Interviewer: A lone tryptophan sits on a strand at the site we are discussing, on the archaeal MJ1316 RNA cyclic group end recognition domain-containing protein. The binder is an antibody Fv, numbered sequentially along each chain.

The target sequence is: MISCLNILNRIRHDKNLNKEEYLIYYLDNIDKRLIEIKFNEVKEISKNFISLEDKEIPIHRIKEIRRKEELIWKR

The starting Fv is: VH: QVQLQESGPGLVKPSQTLSLSCTVSGGSSPDSVYSYSWIRQYPGKGLEWIGYILNNGYTNYNPSLKSRITISQHTSENQFSLKLNSVTVADTAVYYCARKVLDISTGTYSEIWGQGTMVTVSS VL: QSVLTQPPSASGSPGQSVTISCTGTSSDFRPGAYFSWYQHHPGKAPKLIISENNKRQSGVPDRFSGSKSGNTASLTVSGLQAEDEAEYYCSSIGIGFTTVFGGGTKLTVL

Modelled complex:
Amino acid sequence: MISCLNILNRIRHDKNLNKEEYLIYYLDNIDKRLIEIKFNEVKEISKNFISLEDKEIPIHRIKEIRRKEELIWKR
Amino acid sequence: QVQLQESGPGLVKPSQTLSLSCTVSGGSSPDSVYSYSWIRQYPGKGLEWIGYILNNGYTNYNPSLKSRITISQHTSENQFSLKLNSVTVADTAVYYCARKVLDISTGTYSEIWGQGTMVTVSS
Amino acid sequence: QSVLTQPPSASGSPGQSVTISCTGTSSDFRPGAYFSWYQHHPGKAPKLIISENNKRQSGVPDRFSGSKSGNTASLTVSGLQAEDEAEYYCSSIGIGFTTVFGGGTKLTVL
């Protein structure tokens, strides 16, 4: 069974992958809605967080990973 | 080299539960797989999507069948299953399983289907 | 539930080209919609031949091509050969990440 972190790390380390095709959706606890992040916006991936240019997102708030229109992981 | 094989009873009585298994064999790594699907084809007609299960256990079902479907993954046995409750003659079809693979290292998408198993619902 | 409409049959002579259409609503053909094509020889496993509108799958001859324009996805088979005789299905991702198939087209090589 592939974890959210495992998928994220596999996308990050692949030099041949078109990373702009991958979308991450996380839950905004204030607005209670999913926020889309393109994988290209991810600067770092740690055990508990992904880091963007201006904020960090806890991995447990990530709800979906898509490739284009296709769902490849959902919490 | 990867093969999918559907298995289950060829004949089921109306109102019973149809149970099918899909066994995956061959050299493909499970870590590349992201979903398993069930699809059926009515006699002399087209394909109908039943549902899928993602690698982490999340399921998605055809809304017209959702109340009767259960798809389960049995990772230790290299199997996944379909249960369809309360069958009628309208559920007579060839049932296919399929496996979707995304090779993240190449961005290559592939999809492999089994050869199908005929299920007849008849009293 | 979306309905993707295909002609029930199509035919052509060896060496000719045939185009199979897959038509839907503007909702089915929303921006970013992706269509797939399957080839099914009776008695065998269906085979994905085109994904993402025009991306040919590994092992599929380059005489198979896909395109999308307006509310229509199209599969073109050029240089027809006897083994191309099969059923062809278009498919898309519907609302809620569901899968929708067209009704299928039986291609006959004359």
């Amino acid at each position: 069974m592939i974890s959210c972190l495992n998928i994220l790390n596999r996308i990050r380390h692949d030099k041949n992958l078109n990373k702009e095709e991958y979308l991450i959706y996380y839950l905004d606890n204030i607005d209670k809605r999913l926020i889309e992040i393109k994988f290209n916006e991810v600067k770092e991936i740690s055990k508990n967080f992904i880091s963007l240019e201006d904020k960090e997102i806890p991995i447990h708030r990530i709800k979906e990973i898509r490739r284009k229109e296709e769902l490849i992981w959902k919490r | 080299q990867v093969q999918l094989q559907e298995s289950g009873p060829g004949l089921v009585k109306p109102s019973q539960t149809l149970s099918l298994s899909c066994t995956v064999s061959g050299g493909s790594s499970p870590d590349s797989v992201y979903s398993y699907s069930w699809i059926r084809q009515y006699p002399g007609k087209g394909l109908e999507w039943i549902g899928y299960i993602l690698n982490n256990g999340y399921t998605n079902y055809n809304p017209s069948l959702k109340s009767r479907i259960t798809i389960s993954q049995h990772t230790s046995e290299n199997q996944f299953s379909l249960k369809l409750n309360s069958v009628t003659v309208a559920d007579t079809a060839v049932y296919y399983c399929a496996r979707k693979v995304l090779d993240i290292s190449t961005g290559t998408y592939s999809e492999i289907w089994g050869q199908g198993t005929m299920v007849t619902v008849s009293s | 539930q979306s309905v993707l409409t295909q002609p029930p049959s199509a035919s052509g002579s060896p060496g000719q080209s045939v185009t199979i259409s897959c038509t839907g609503t503007s909702s089915d053909f929303r921006p970013g919609a992706y269509f797939s094509w399957y080839q099914h020889h009776p008695g065998k496993a269906p085979k994905l031949i085109i994904s993402e509108n025009n991306k040919r799958q590994s092992g599929v001859p380059d005489r198979f091509s896909g395109s999308k324009s307006g509310n229509t996805a199209s599969l073109t088979v050029s240089g027809l050969q006897a083994e191309d005789e099969a059923e062809y299905y278009c498919s898309s991702i519907g609302i809620g990440f569901t899968t929708v198939f067209g009704g299928g087209t039986k291609l006959t090589v004359l």

What kind of evidence do we have?

Designer: All structures and outcomes here are computed predictions, untested by experiment. Each variant is compared with its parent, the best design up to that point.

Interviewer: What does heavy-chain S105K do in CDR-H3?

Designer: The serine has a backbone hydrogen bond with target D14. The mutation is predicted to be neutral. Lysine keeps that bond and adds one to target N16, while heavy-chain I104 loses contact with target I11. The parent stays.

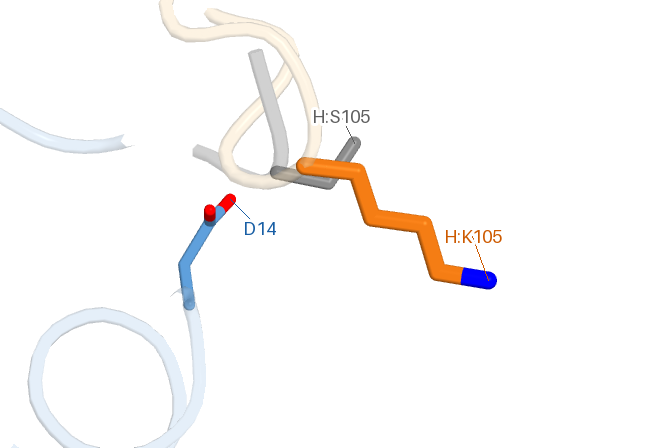
Heavy-chain S105K beside target D14, with the old side chain gray, the new one orange and the target blue. Here and below, any dashes link polar atoms that lie close in one sampled model; some don't hold up in repeat predictions, and the text doesn't count them.

Interviewer: And heavy-chain L54V, in CDR-H2?

Designer: Leucine rests against target L71 and that tryptophan, W73. Valine is predicted to be strongly deleterious. No reliable model of the complex emerges, perhaps because the shorter side chain cannot reach this hydrophobic patch.

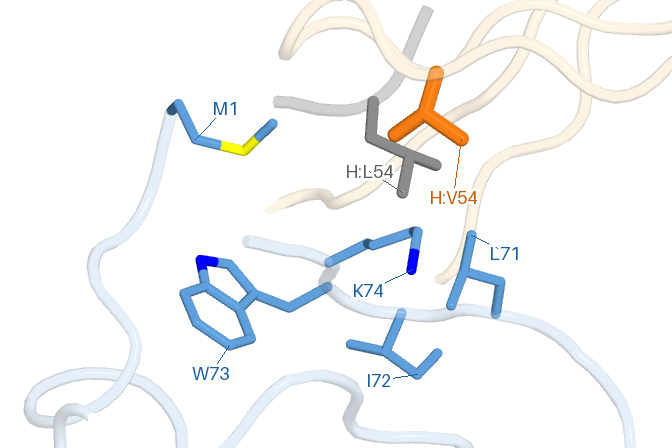
Heavy-chain L54V with target M1, L71, I72, W73 and K74.

Interviewer: What about heavy-chain S105Y?

Designer: This again replaces the serine bonded to target D14, and the prediction is neutral. Tyrosine trades that bond for packing against target R10, and heavy-chain I104 loses target I11. Gains and losses may cancel.

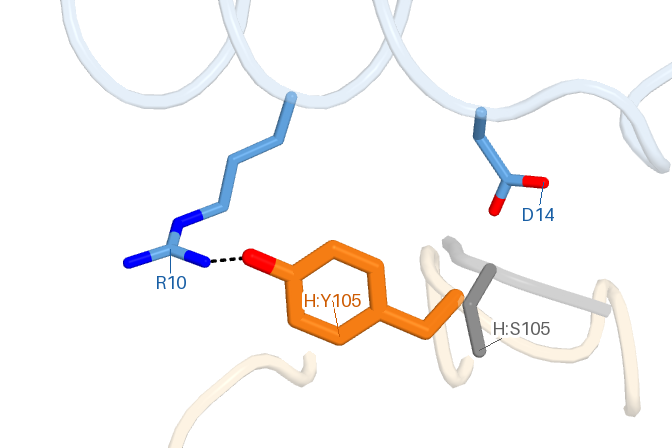
Heavy-chain S105Y with target R10 and D14.

Interviewer: How does heavy-chain Y52S fare?

Designer: This CDR-H2 tyrosine only grazes target L71. Replacing it is predicted to be strongly deleterious, and the Fv can no longer be placed with confidence. So light a contact doesn't explain that; the ring may support the surrounding loops.

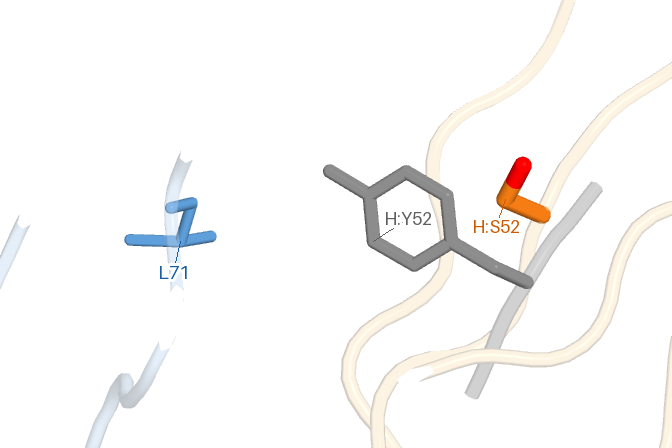
Heavy-chain Y52S with target L71.

Interviewer: And heavy-chain S105A?

Designer: Taking the hydroxyl off the serine, whose contact is the backbone bond with target D14, is predicted to be neutral. Alanine just brushes target D14 and N16, and heavy-chain D31 gains contact with target I2. With three such different replacements tolerated, this side chain seems to matter little. Serine stays.

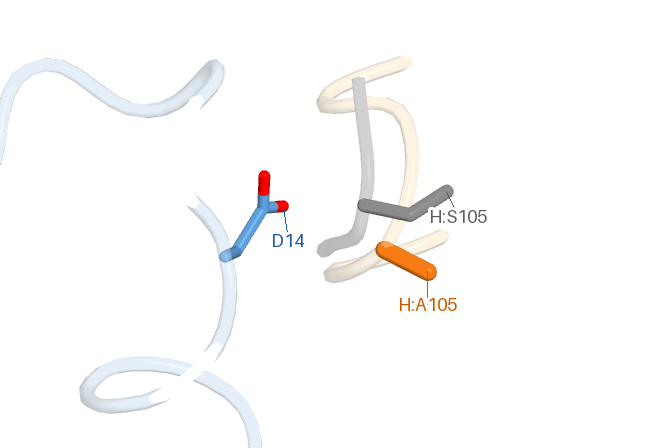
Heavy-chain S105A with target D14.

Interviewer: What happens with heavy-chain N56T, in CDR-H2?

Designer: Asparagine lies against target M1 and W73 and hydrogen-bonds to the backbone of target K74. Threonine is predicted to be neutral. It keeps the bond and contacts target W73 and K74, apparently an adequate substitute here, although light-chain I93 loses target E69. It is not carried forward.

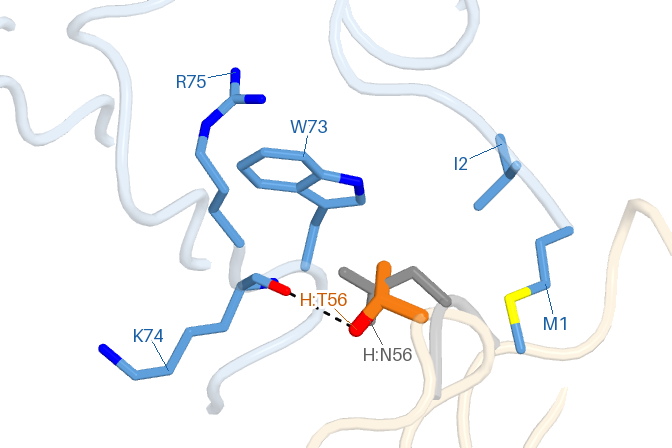
Heavy-chain N56T with target M1, I2, W73, K74 and R75.

Interviewer: What of heavy-chain G107N, in CDR-H3?

Designer: Glycine skims target D14 and L17. The mutation is predicted to be beneficial, and this variant becomes the parent. Asparagine sits lightly against target E21, Y22 and R67. An amide may suit those polar neighbors, though such faint contacts don't settle the reason.

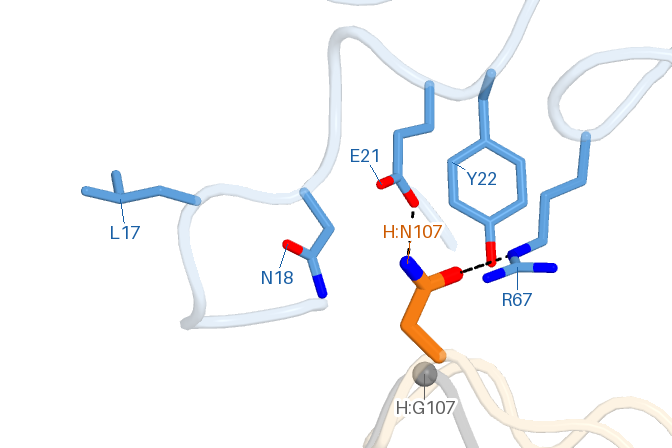
Heavy-chain G107N with target L17, N18, E21, Y22 and R67.

Interviewer: And heavy-chain Y36D, in CDR-H1?

Designer: The tyrosine has no consistent contact with the target. Aspartate is predicted to be beneficial and joins G107N in the parent. It has no consistent contact either, so the effect is presumably indirect, perhaps through how the loops settle.

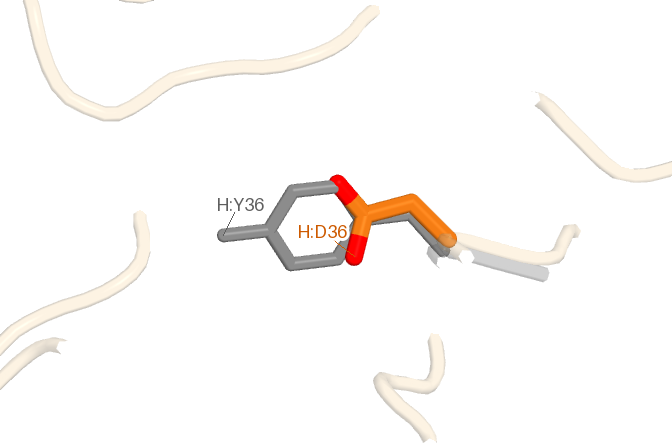
Heavy-chain Y36D, with no target residue close enough to draw.

Interviewer: What does heavy-chain N56T do on this parent?

Designer: Asparagine now contacts target I2 and W73, still bonding to the K74 backbone. This time the prediction is strongly deleterious. Threonine keeps W73 and the bond but lacks the I2 contact. Heavy-chain V33 gains target I7, and heavy-chain N107 shifts its packing from target N18 to L17. The same mutation was neutral earlier, so its cost seems to depend on the surrounding interface.

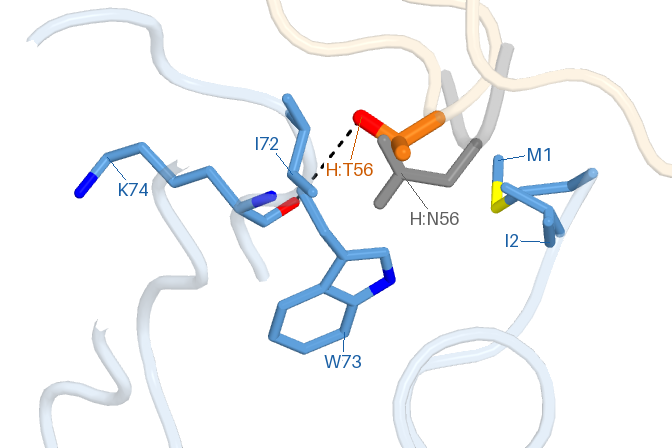
Heavy-chain N56T with target M1, I2, I72, W73 and K74.

Interviewer: And next door, heavy-chain G57I?

Designer: Glycine hardly reaches target M1. Isoleucine is predicted to be strongly deleterious. It packs against target M1 and W73, and heavy-chain L54 and N55 gain contacts with target I72. However, heavy-chain N56 loses target I2, W73 and its bond to K74. The added bulk probably displaces a more useful neighbor.

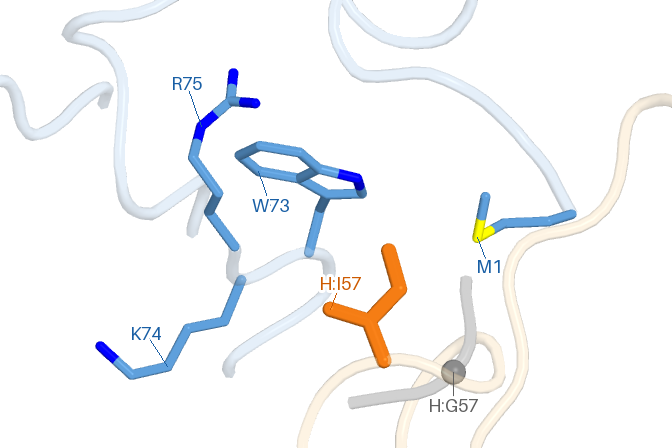
Heavy-chain G57I with target M1, W73, K74 and R75.

Interviewer: How about heavy-chain K100Q, in CDR-H3?

Designer: Lysine forms a salt bridge with target E70. A strongly deleterious effect is predicted, with no dependable arrangement of the complex. Glutamine can hydrogen-bond but is uncharged, which suggests that the positive charge matters.

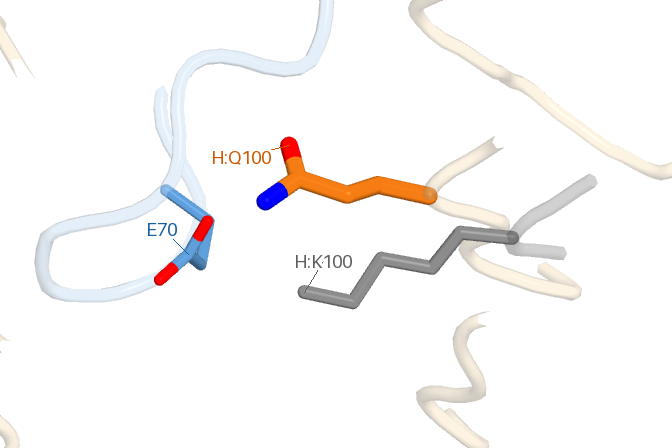
Heavy-chain K100Q with target E70.

Interviewer: What does heavy-chain D31Y do in CDR-H1?

Designer: Aspartate has a backbone hydrogen bond with target R10. The mutation is predicted to be deleterious. Tyrosine only brushes R10, and the bond passes to heavy-chain S32. Heavy-chain L102 loses target I72, while heavy-chain N107 swaps packing on target N18 for L17 and loses its bond with R67. A small acid probably suits the arginine better than a bulky ring.

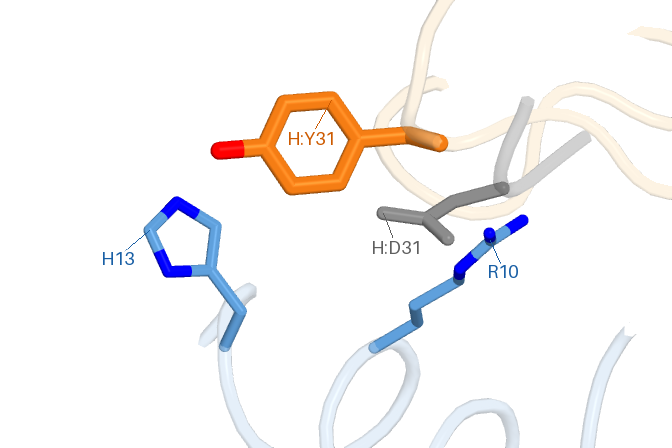
Heavy-chain D31Y with target R10 and H13, the old binder laid onto the new pose.

Interviewer: And light-chain E52Y, in CDR-L2?

Designer: Glutamate makes salt bridges with target R67 and K68. Tyrosine is predicted to be deleterious. It lies against both and hydrogen-bonds to target R67 and E70, while light-chain Y34 loses a bond to K68. Those new contacts apparently fail to repay the lost charge pairing.

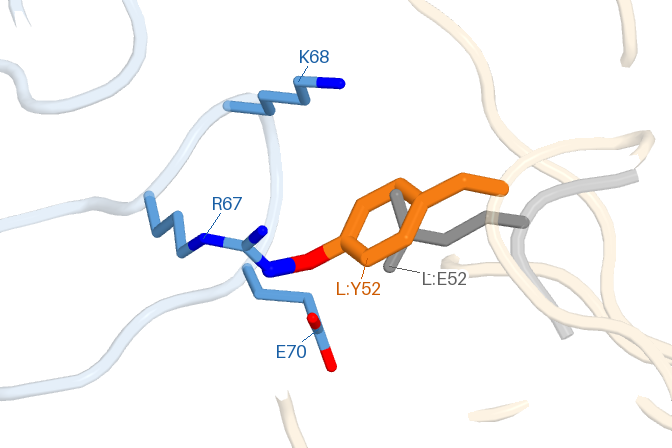
Light-chain E52Y with target R67, K68 and E70.

Interviewer: What happens with heavy-chain N107E?

Designer: In this parent, asparagine hydrogen-bonds to target N18, E21 and Y22, packs against N18 and has a backbone bond with R67. The prediction is strongly deleterious. Glutamate loses that network and rests on target L17, close to the negative E21. Heavy-chain N56 and L102 also lose target I2 and I72, respectively. Repulsion and lost hydrogen bonds are the likely causes.

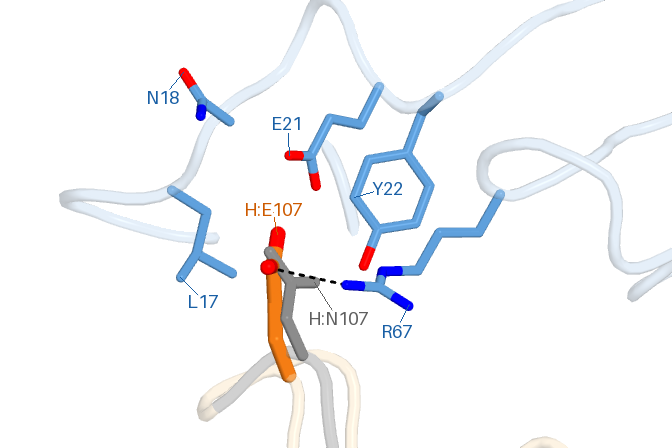
Heavy-chain N107E with target L17, N18, E21, Y22 and R67.

Interviewer: And heavy-chain S32F, in CDR-H1?

Designer: Serine makes only glancing contact with target I2 and R10. Phenylalanine is predicted to be strongly beneficial and enters the parent. Its ring nestles against target I2, I7, R10 and L17, probably covering a largely hydrophobic patch that serine leaves open. Heavy-chain V33 gains target I7, heavy-chain L54 takes over target I72 from heavy-chain L102, and heavy-chain I104 moves from target I11 to L17. Heavy-chain N107 stops packing against target N18.

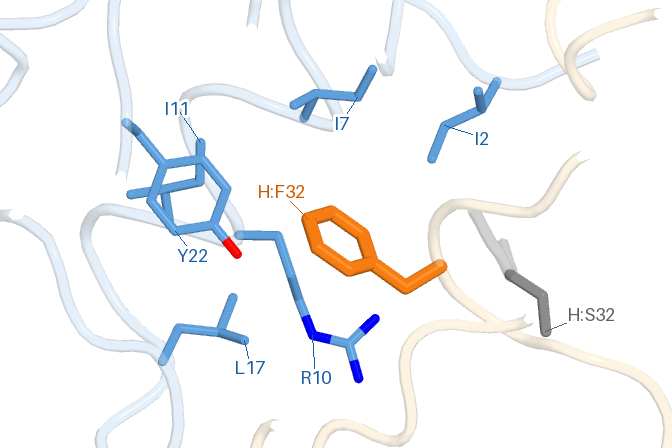
Heavy-chain S32F with target I2, I7, R10, I11, L17 and Y22.

Interviewer: How does heavy-chain Y58E fare?

Designer: This CDR-H2 tyrosine lies against target L71 and K74. Glutamate is predicted to be strongly deleterious, leaving the complex without a trustworthy model. Although an acid could pair with the lysine, the position seems to need a ring against the leucine and the lysine's carbon chain.

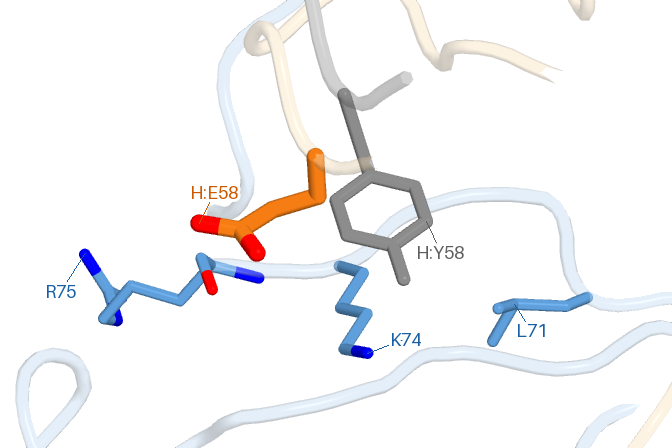
Heavy-chain Y58E with target L71, K74 and R75.

Interviewer: What about heavy-chain I104L, in CDR-H3?

Designer: Isoleucine contacts target L17. The swap is predicted to be strongly deleterious. Leucine turns to target R10 and Y22, and heavy-chain F32 loses target I2, I7 and R10. Heavy-chain L102 regains target I72, and heavy-chain N107 adds bonds to target Y22 and R67. Moving one branch point seems to unseat the phenylalanine, outweighing those gains.

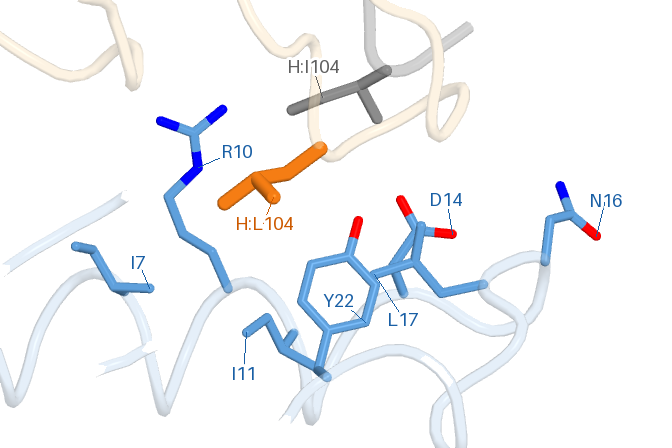
Heavy-chain I104L with target I7, R10, I11, D14, N16, L17 and Y22.

Interviewer: And heavy-chain K100D?

Designer: This replaces the lysine paired with target E70, and the prediction is strongly deleterious. No convincing placement results. Aspartate would face a like charge, but since glutamine also fares badly, losing the salt bridge may be explanation enough.

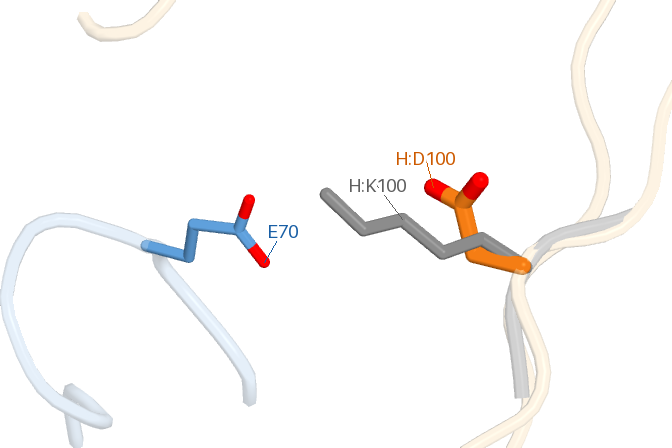
Heavy-chain K100D with target E70, the variant laid onto the earlier design's pose.

Interviewer: Which design comes out best overall?

Designer: The one carrying heavy-chain S32F, Y36D and G107N. Together they are predicted to be strongly beneficial relative to the start, and the interface is modelled with confidence.

Its sequence is: VH: QVQLQESGPGLVKPSQTLSLSCTVSGGSSPDFVYSDSWIRQYPGKGLEWIGYILNNGYTNYNPSLKSRITISQHTSENQFSLKLNSVTVADTAVYYCARKVLDISTNTYSEIWGQGTMVTVSS VL: QSVLTQPPSASGSPGQSVTISCTGTSSDFRPGAYFSWYQHHPGKAPKLIISENNKRQSGVPDRFSGSKSGNTASLTVSGLQAEDEAEYYCSSIGIGFTTVFGGGTKLTVL

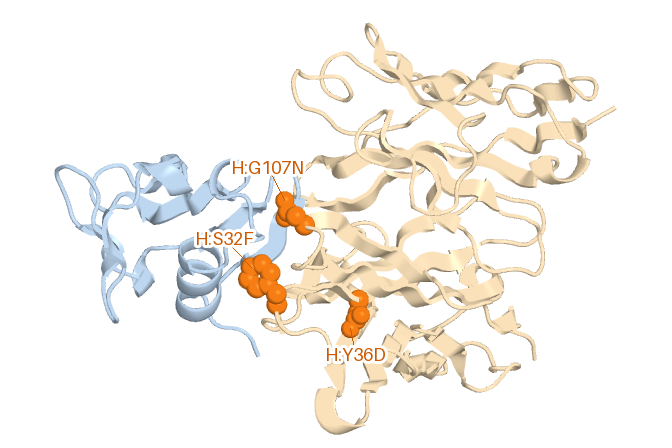
The whole final complex, target pale blue and binder pale orange, with side chains that differ from the start as orange spheres.

Interviewer: So what does this target want from a binder?

Designer: The predictions favor covering two hydrophobic patches. Target I2, I7 and L17, with R10 alongside, take an aromatic ring at heavy-chain 32, apparently supported by isoleucine at 104. The target strand from L71 to K74 takes leucine at heavy-chain 54, asparagine at 56 and tyrosine at 58, with glycine at 57 leaving room.

They also favor matched polar groups: lysine at heavy-chain 100 for target E70, an acid at heavy-chain 31 for target R10, an acid at light-chain 52 for target K68, and a neutral amide at heavy-chain 107 beside target E21. Aspartate at heavy-chain 36 and tyrosine at heavy-chain 52 are preferred despite little or no direct contact, while heavy-chain 105 tolerates variety.

The models argue against breaking those salt bridges, putting an acid beside target E21 or L71, and adding bulk that displaces a useful neighbor. Even conservative swaps at heavy-chain 54, 56 and 104 can be costly, and a mutation predicted to be neutral on one parent needs checking again on another.